Student: The target is NHP2-like protein 1: MTEPEVNPKAYPLADAQLTKTLLDLVQQAANYKQLRKGANEATKTLNRGIAEFIVMAADAEPLEIILHLPLLCEDKNVPYVFVRSKQALGRACGVSRPVIACAVTIKEGSQLKPQIQSLQQSIERLLV

The starting design is a 63-residue minibinder: GEDEEILEEGRELLRAFKRKGKKFGPEYPKWIERYLLMRAAEIEDEEEREELLRMIEEAMASQ

Predicted structure:
């Protein structure tokens, strides 16, 4: 079986290595209460100016229900990236349901700051 | 309240759409309109809902 094609609107798409690093950090962010789960919650973090970066799932159906997020991210200069699987993202978020979008949030003094900054740089290199 | 928050969300998204929307291609206005209409339907206050609907219509007409 060949790997299914990803909707080209799911740009940028993390490769396998970046996906693993992203999902590990999402899980840690959830544990540190620096994660907001869901497309509506991600929207709120962007409008409130508290988002460090946004992770979305390329297999959201329909994908268009989260495409306002890249627009807001571009307007607010927030890094954003797609991973392939909403099920994997849901597991990283610590829930038993799929998650199509989430936001890692700003927290003063966070022990995660170095990993967050490293991922922001990796995401920014994808966005050109 | 929640209604006012959704209205402000819509204002922010339409501002972003005006500034950055062309970057995303010719079908993008349709998907932003669909999203905003869904959010407008969640506003309970008629006056605030109609305000968002008017803003959506104006933004899409300028595309």
């Amino acid at each position: 079986m060949t790997e299914p094609e990803v909707n080209p609107k799911a740009y940028p798409l993390a490769d396998a290595q970046l996906t693993k690093t992203l999902l590990d950090l999402v899980q840690q962010a959830a544990n540190y209460k620096q994660l907001r789960k869901g497309a509506n919650e991600a929207t709120k973090t962007l409008n409130r100016g508290i988002a460090e970066f946004i992770v979305m799932a390329a297999d959201a159906e329909p994908l268009e229900i989260i495409l306002h997020l890249p627009l807001l991210c571009e307007d607010k200069n927030v890094p954003y990236v797609f991973v392939r699987s909403k099920q994997a993202l849901g597991r990283a978020c610590g829930v038993s349901r799929p998650v199509i979008a989430c936001a890692v949030t700003i927290k003063e003094g966070s022990q995660l700051k170095p990993q967050i900054q490293s991922l922001q740089q990796s995401i920014e290199r994808l966005l050109v | 309240g929640e209604d006012e928050e959704i209205l402000e969300e819509g204002r922010e998204l339409l501002r972003a759409f005006k500034r950055k929307g062309k970057k995303f291609g010719p079908e993008y206005p349709k998907w932003i309109e669909r999203y905003l209409l869904m959010r407008a339907a969640e506003i309970e206050d008629e006056e605030e809902r109609e305000e968002l609907l008017r803003m959506i219509e104006e933004a899409m007409a300028s595309q």

Where do they meet?

Tutor: The binder's first two helices lie against a mostly helical site. The target offers Leu67, His68, Pro70, Leu71 and Leu72 for packing, alongside charged residues such as Glu64, Glu74, Asp75 and Lys76. All structures and outcomes here are computed predictions, untested by experiment.

Student: Binder Tyr28 touches target Leu71 and hydrogen-bonds to the Leu67 backbone. What's the binding outcome of p.Tyr28Val?

Tutor: No meaningful shift is predicted, so the starting design stays. Valine makes no lasting contact, but gains elsewhere, including binder Trp31 against target Leu67, may compensate.

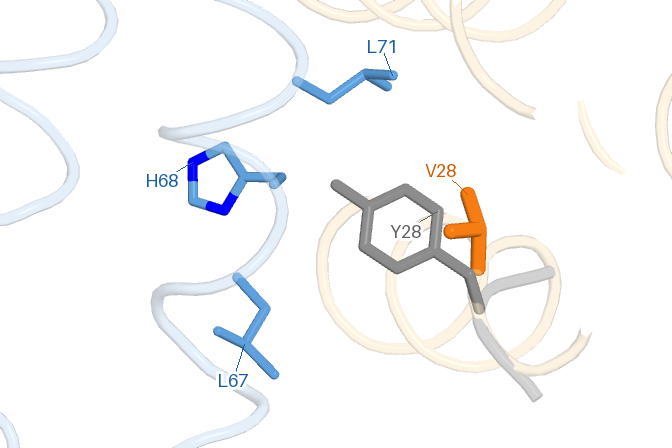
The p.Tyr28Val swap, old side chain gray and new orange, with target Leu67, His68 and Leu71 in blue. The close-ups each come from a single predicted structure, whose polar contacts are dashed; only those that persist from model to model count as bonds in the text.

Student: Binder Phe24 rests against target Pro70, Leu71 and Glu74. Briefly: p.Phe24Ile and binding?

Tutor: It badly impairs predicted binding. No reliable bound arrangement emerges; perhaps a branched side chain cannot cover the surface the flat ring does.

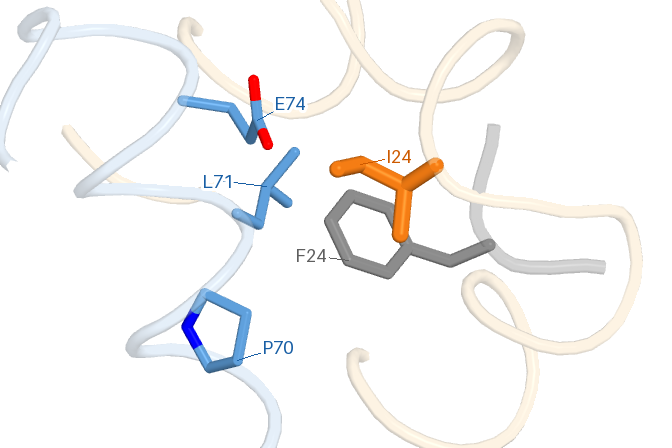
The p.Phe24Ile swap beside target Pro70, Leu71 and Glu74.

Student: How would binding shift if that same ring gained a hydroxyl, through p.Phe24Tyr?

Tutor: It is expected to weaken greatly. The binder's placement is uncertain, but the site may lack room or a partner for the hydroxyl.

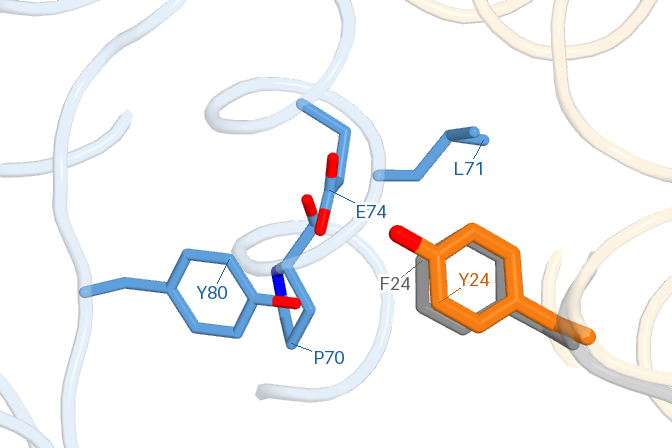
The p.Phe24Tyr swap beside target Pro70, Leu71, Glu74 and Tyr80.

Student: In which direction does p.Phe24Val, at the same patch, push binding?

Tutor: Steeply downward, in the prediction. There is no dependable complex to inspect, though valine is plausibly too short to replace the ring.

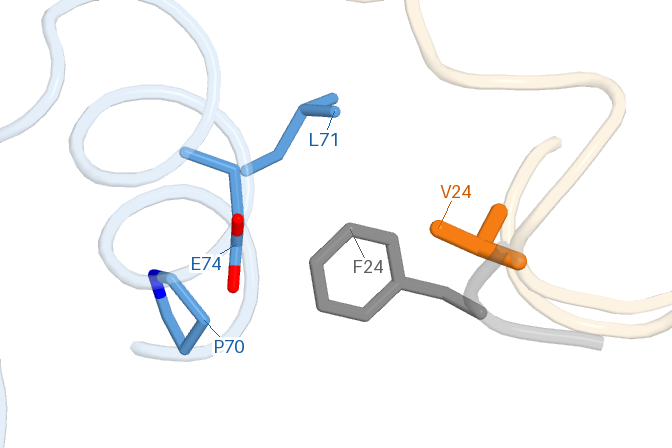
The p.Phe24Val swap near target Pro70, Leu71 and Glu74.

Student: Binder Arg19 lies against target Asp75 in a salt bridge. Is the p.Arg19Tyr variant worth pursuing?

Tutor: No, it is predicted to bind worse. Its contacts are unresolved, but neutral tyrosine cannot keep the charge pair, a likely cost.

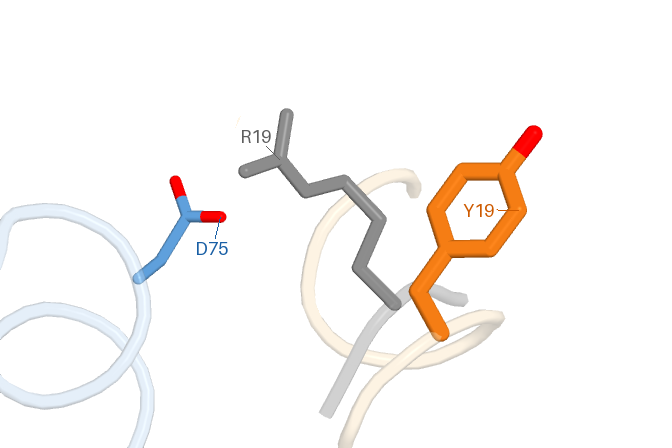
The p.Arg19Tyr swap beside target Asp75.

Student: Binder Trp31 touches target Glu64, while Phe24 covers target Pro70, Leu71 and Glu74. Weaker or stronger with p.Phe24Tyr and p.Trp31Gln?

Tutor: Weaker, as modelled, and without a trustworthy placement. The drop is smaller than with tyrosine alone, hinting that glutamine softens it.

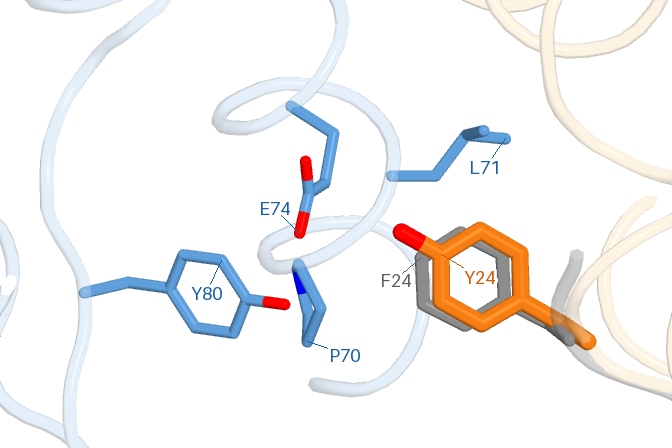
The p.Phe24Tyr swap with target Pro70, Leu71, Glu74 and Tyr80.

Student: Binder Glu9 meets target Thr43, and Tyr28 meets target Leu67 and Leu71. What's the outcome of p.Glu9Pro with p.Tyr28Arg?

Tutor: A large reduction in predicted binding, with no clear docking. Proline could disrupt the first helix, and arginine could bring charge against the leucines; either may be responsible.

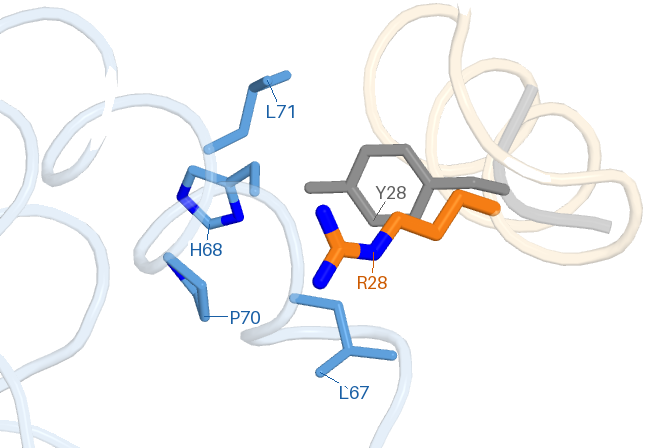
The p.Tyr28Arg swap, laid onto the earlier design's pose, near target Leu67, His68, Pro70 and Leu71.

Student: Binder Leu13 touches target His68, Leu71 and Leu72, and Tyr28 has its bond to the target backbone. Briefly: p.Leu13Ile plus p.Tyr28Phe?

Tutor: They greatly improve predicted binding, making this the best design so far. Ile13 keeps target His68 and Leu72. Phe28 gives up the hydrogen bond and nestles against target Leu67 and Leu71, while binder Trp31 also reaches Leu67. Better nonpolar packing is plausible, though this variant cannot apportion credit.

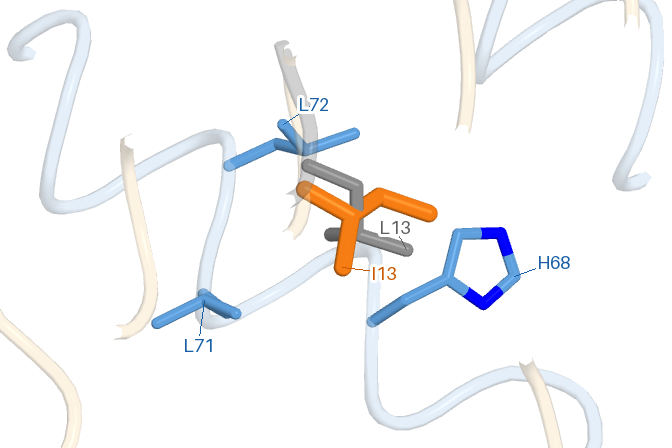
The p.Leu13Ile swap beside target His68, Leu71 and Leu72.

Student: How would that design's binding shift with p.Phe24Gly, replacing the ring over target Pro70, Leu71 and Glu74?

Tutor: It is expected to weaken sharply. No convincing complex results; glycine offers no side chain to pack and may also loosen the helix.

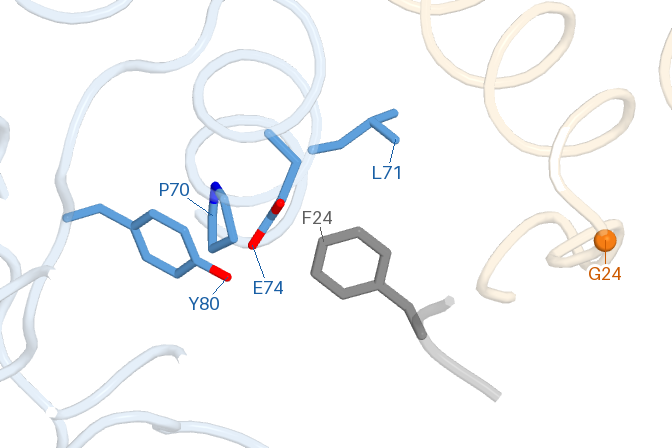
The p.Phe24Gly swap, laid onto the earlier design's pose, near target Pro70, Leu71, Glu74 and Tyr80.

Student: Binder Phe17 now only grazes target Leu71, and Ser62, in the third helix, has no stable contact. Which way do p.Phe17Leu and p.Ser62Ala push binding?

Tutor: Upward, by prediction, and both carry forward. Leu17 settles against target Leu71, suggesting a better fit. Ala62 makes no lasting contact, but could help by favoring a helix.

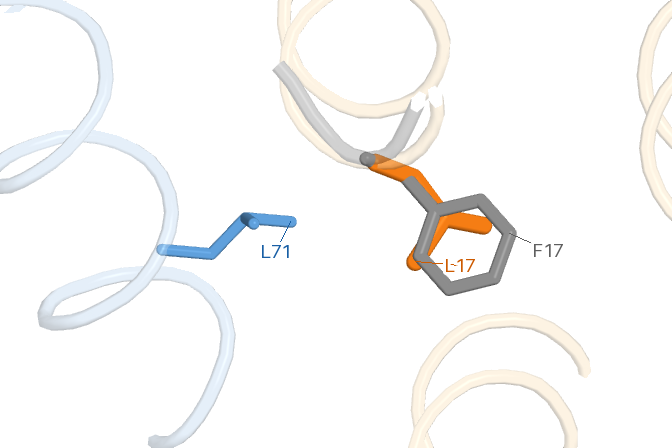
The p.Phe17Leu swap beside target Leu71.

Student: Binder Glu5 forms a salt bridge with target Lys44, and Phe24 holds its usual patch. Is p.Glu5His with p.Phe24Tyr worth pursuing?

Tutor: No, modelled binding is far worse. His5 loses the bridge, Tyr24 retains only target Leu71, and binder Lys20 leaves target Glu74. The hydroxyl may displace the ring, though both swaps could contribute.

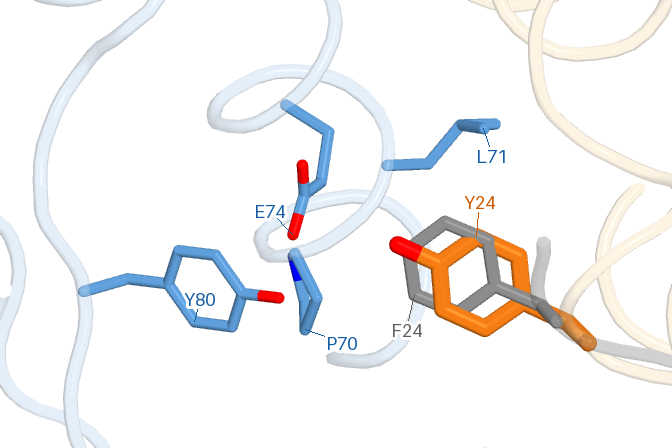
The p.Phe24Tyr swap near target Pro70, Leu71, Glu74 and Tyr80.

Student: Binder Glu9 touches target Thr43, and Arg39 just brushes target Asn40. Weaker or stronger with p.Glu9Leu and p.Arg39Ser?

Tutor: Weaker, in the prediction. Leu9 reaches target Thr43 and Asn47, but binder Glu12 loses Asn47 and Ser39 has no steady partner. Leucine may suit this polar edge poorly, or the arginine may be missed.

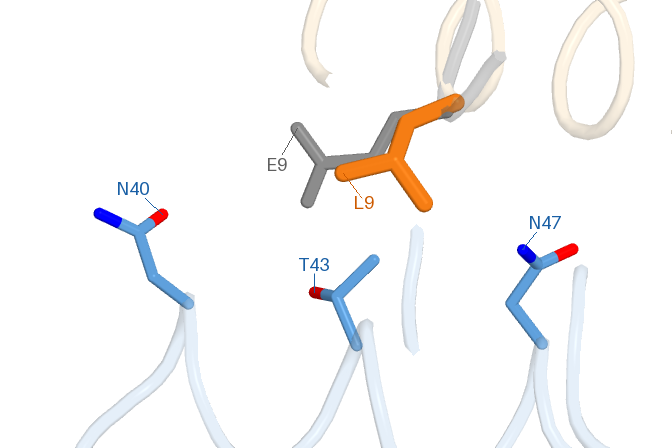
The p.Glu9Leu swap beside target Asn40, Thr43 and Asn47.

Student: Binder Trp31 now leans on target Lys9, Glu64 and Leu67. What's the binding outcome of p.Trp31Asp?

Tutor: A predicted improvement, and this becomes the best design so far. Asp31 keeps target Leu67 and forms a salt bridge with Lys9, while binder Arg34 forms another with target Glu64. These pairs probably outweigh binder Phe28 losing its contact with Leu67.

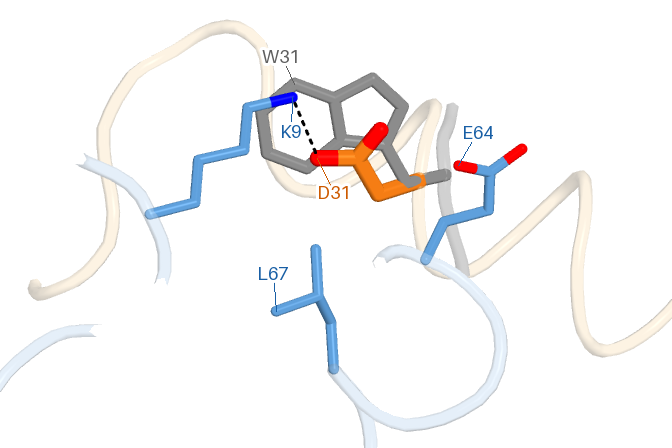
The p.Trp31Asp swap beside target Lys9, Glu64 and Leu67.

Student: Binder Phe24 still touches target Pro70, Leu71 and the acidic Glu74. Briefly: p.Phe24Lys and binding?

Tutor: It severely impairs computed binding. Lys24 finds no stable partner, and binder Lys23 loses its salt bridge to target Glu74. This spot seems to need nonpolar packing despite the nearby charge.

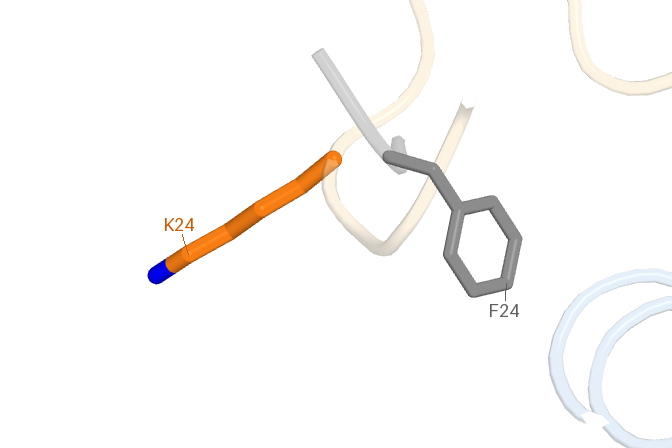
The p.Phe24Lys swap, with the old binder laid onto the new pose and no target residue close enough to draw.

Student: Binder Glu5 pairs with target Lys44, and Met38 skims target Ile65. How would binding shift with p.Glu5Arg and p.Met38Trp?

Tutor: It is expected to stay about the same, so neither is kept. Arg5 sits near the like charges of target Lys44 and Arg48, and Trp38 has no lasting contact. The contacts don't explain why this is tolerated.

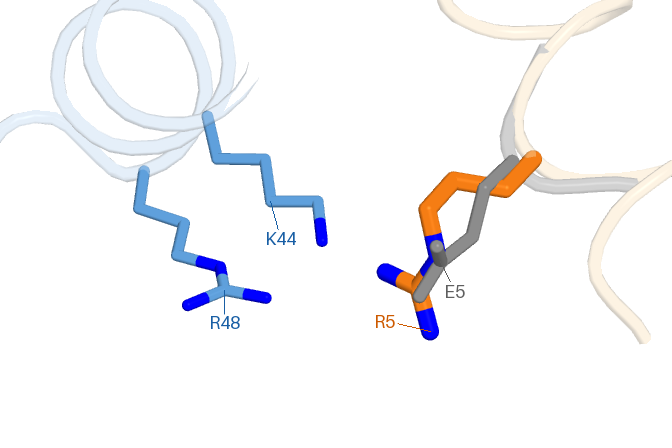
The p.Glu5Arg swap beside target Lys44 and Arg48.

Student: Binder Phe28 rests on target Leu71. In which direction does p.Phe28Tyr push binding?

Tutor: Downward, as modelled. Tyrosine keeps Leu71 and regains the hydrogen bond to the target's Leu67 backbone, but that bond may not repay the cost of stripping water from the hydroxyl.

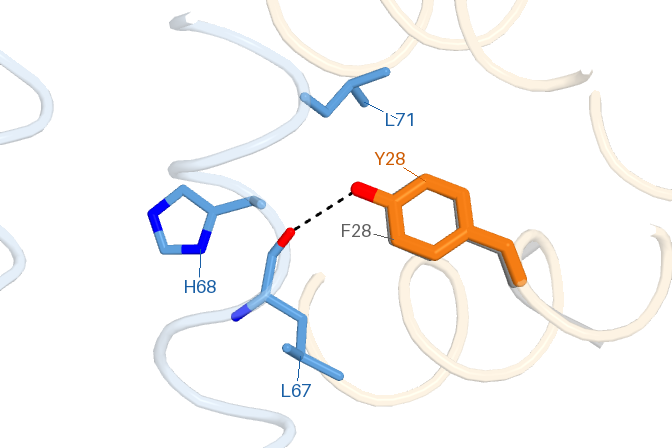
The p.Phe28Tyr swap beside target Leu67, His68 and Leu71.

Student: At that same Leu71 contact, is the p.Phe28Ala variant worth pursuing?

Tutor: No, it is predicted to bind worse. Alanine loses touch with the target, and a salt bridge gained between binder Arg15 and target Asp75 apparently cannot make up for the missing ring.

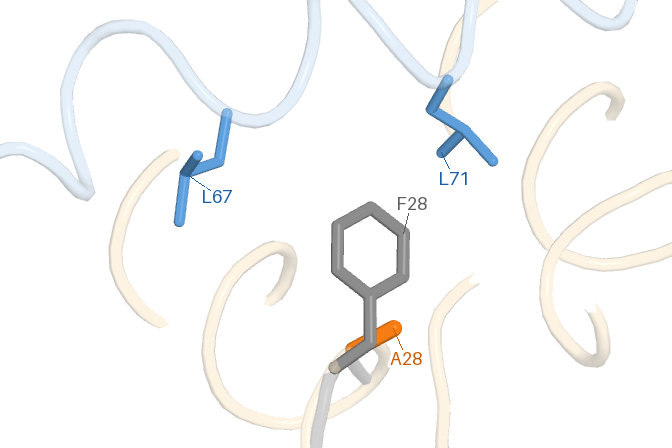
The p.Phe28Ala swap near target Leu67 and Leu71.

Student: Binder Ala16 sits against target Leu71 and Asp75. Weaker or stronger with p.Ala16Met?

Tutor: Much weaker, by prediction. Met16 adds target Leu72, but binder Glu12, Ile13 and Leu17 lose target Asn47, Leu72 and Leu71, respectively. The longer side chain probably wedges the surfaces apart.

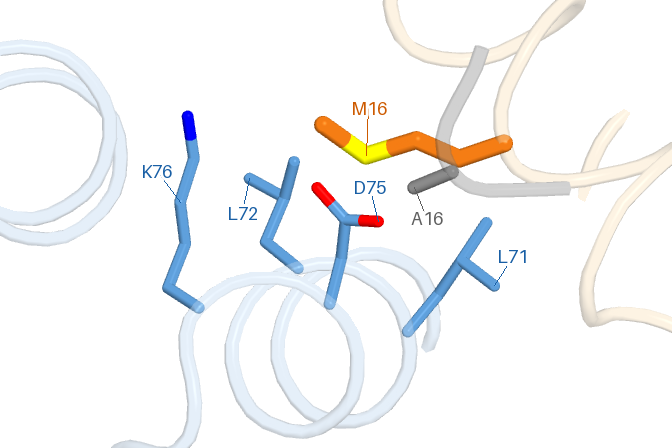
The p.Ala16Met swap beside target Leu71, Leu72, Asp75 and Lys76.

Student: With binder Glu5 paired to target Lys44 and Phe24 on target Pro70, Leu71 and Glu74, what's the outcome of p.Glu5Val plus p.Phe24Tyr?

Tutor: A large predicted reduction. Val5 touches Lys44 without a charge pair, Tyr24 again keeps only Leu71, and binder Tyr35 trades its hydrogen bond from target His68 to Asn40. Tyr24 is the likelier cause, since it is also harmful alone.

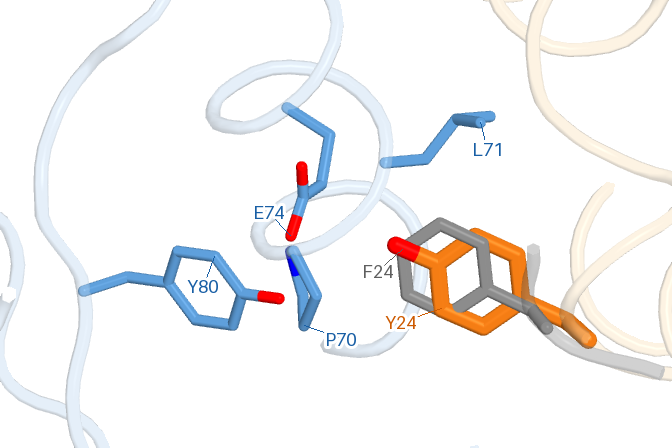
The p.Phe24Tyr swap alongside target Pro70, Leu71, Glu74 and Tyr80.

Student: Which design comes out best overall?

Tutor: The one carrying p.Leu13Ile, p.Phe17Leu, p.Tyr28Phe, p.Trp31Asp and p.Ser62Ala. It has a confidently modelled interface and is predicted to bind far better than the start: GEDEEILEEGREILRALKRKGKKFGPEFPKDIERYLLMRAAEIEDEEEREELLRMIEEAMAAQ

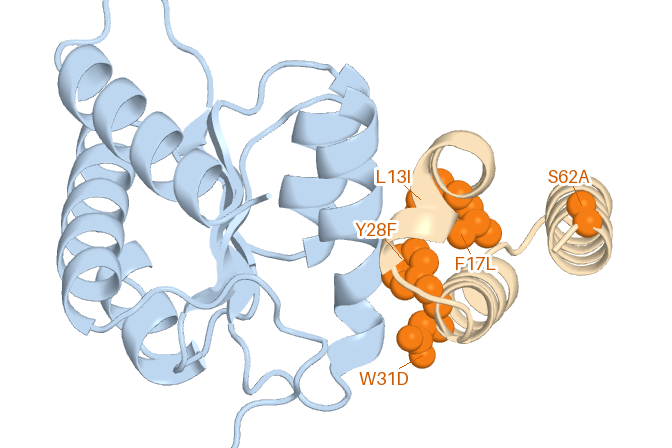
The final complex, target pale blue and binder pale orange, with side chains that differ from the start as orange spheres.

Student: So what does this target want from a binder?

Tutor: The predictions favor a closely fitted nonpolar cluster around target Leu71. On the binder, that means phenylalanine at 24, where every replacement tried does much worse alone, and at 28, where it beats tyrosine and alanine. Position 16 appears to need something small, like alanine. Ile13 and Leu17 fit this cluster, though each arrives with another swap. Binder Ile32 and Tyr35 cover target His68 but are never varied.

Around the rim, they favor complementary charges: binder Arg19 with target Asp75 and binder Asp31 with target Lys9, both supported by single swaps. Binder Lys23 and Arg34 also pair with target Glu74 and Glu64, whereas the bridge from binder Glu5 looks dispensable. They argue against bulk at 16, losing the charge at 19, and adding a hydroxyl to either phenylalanine, even where it brings a hydrogen bond.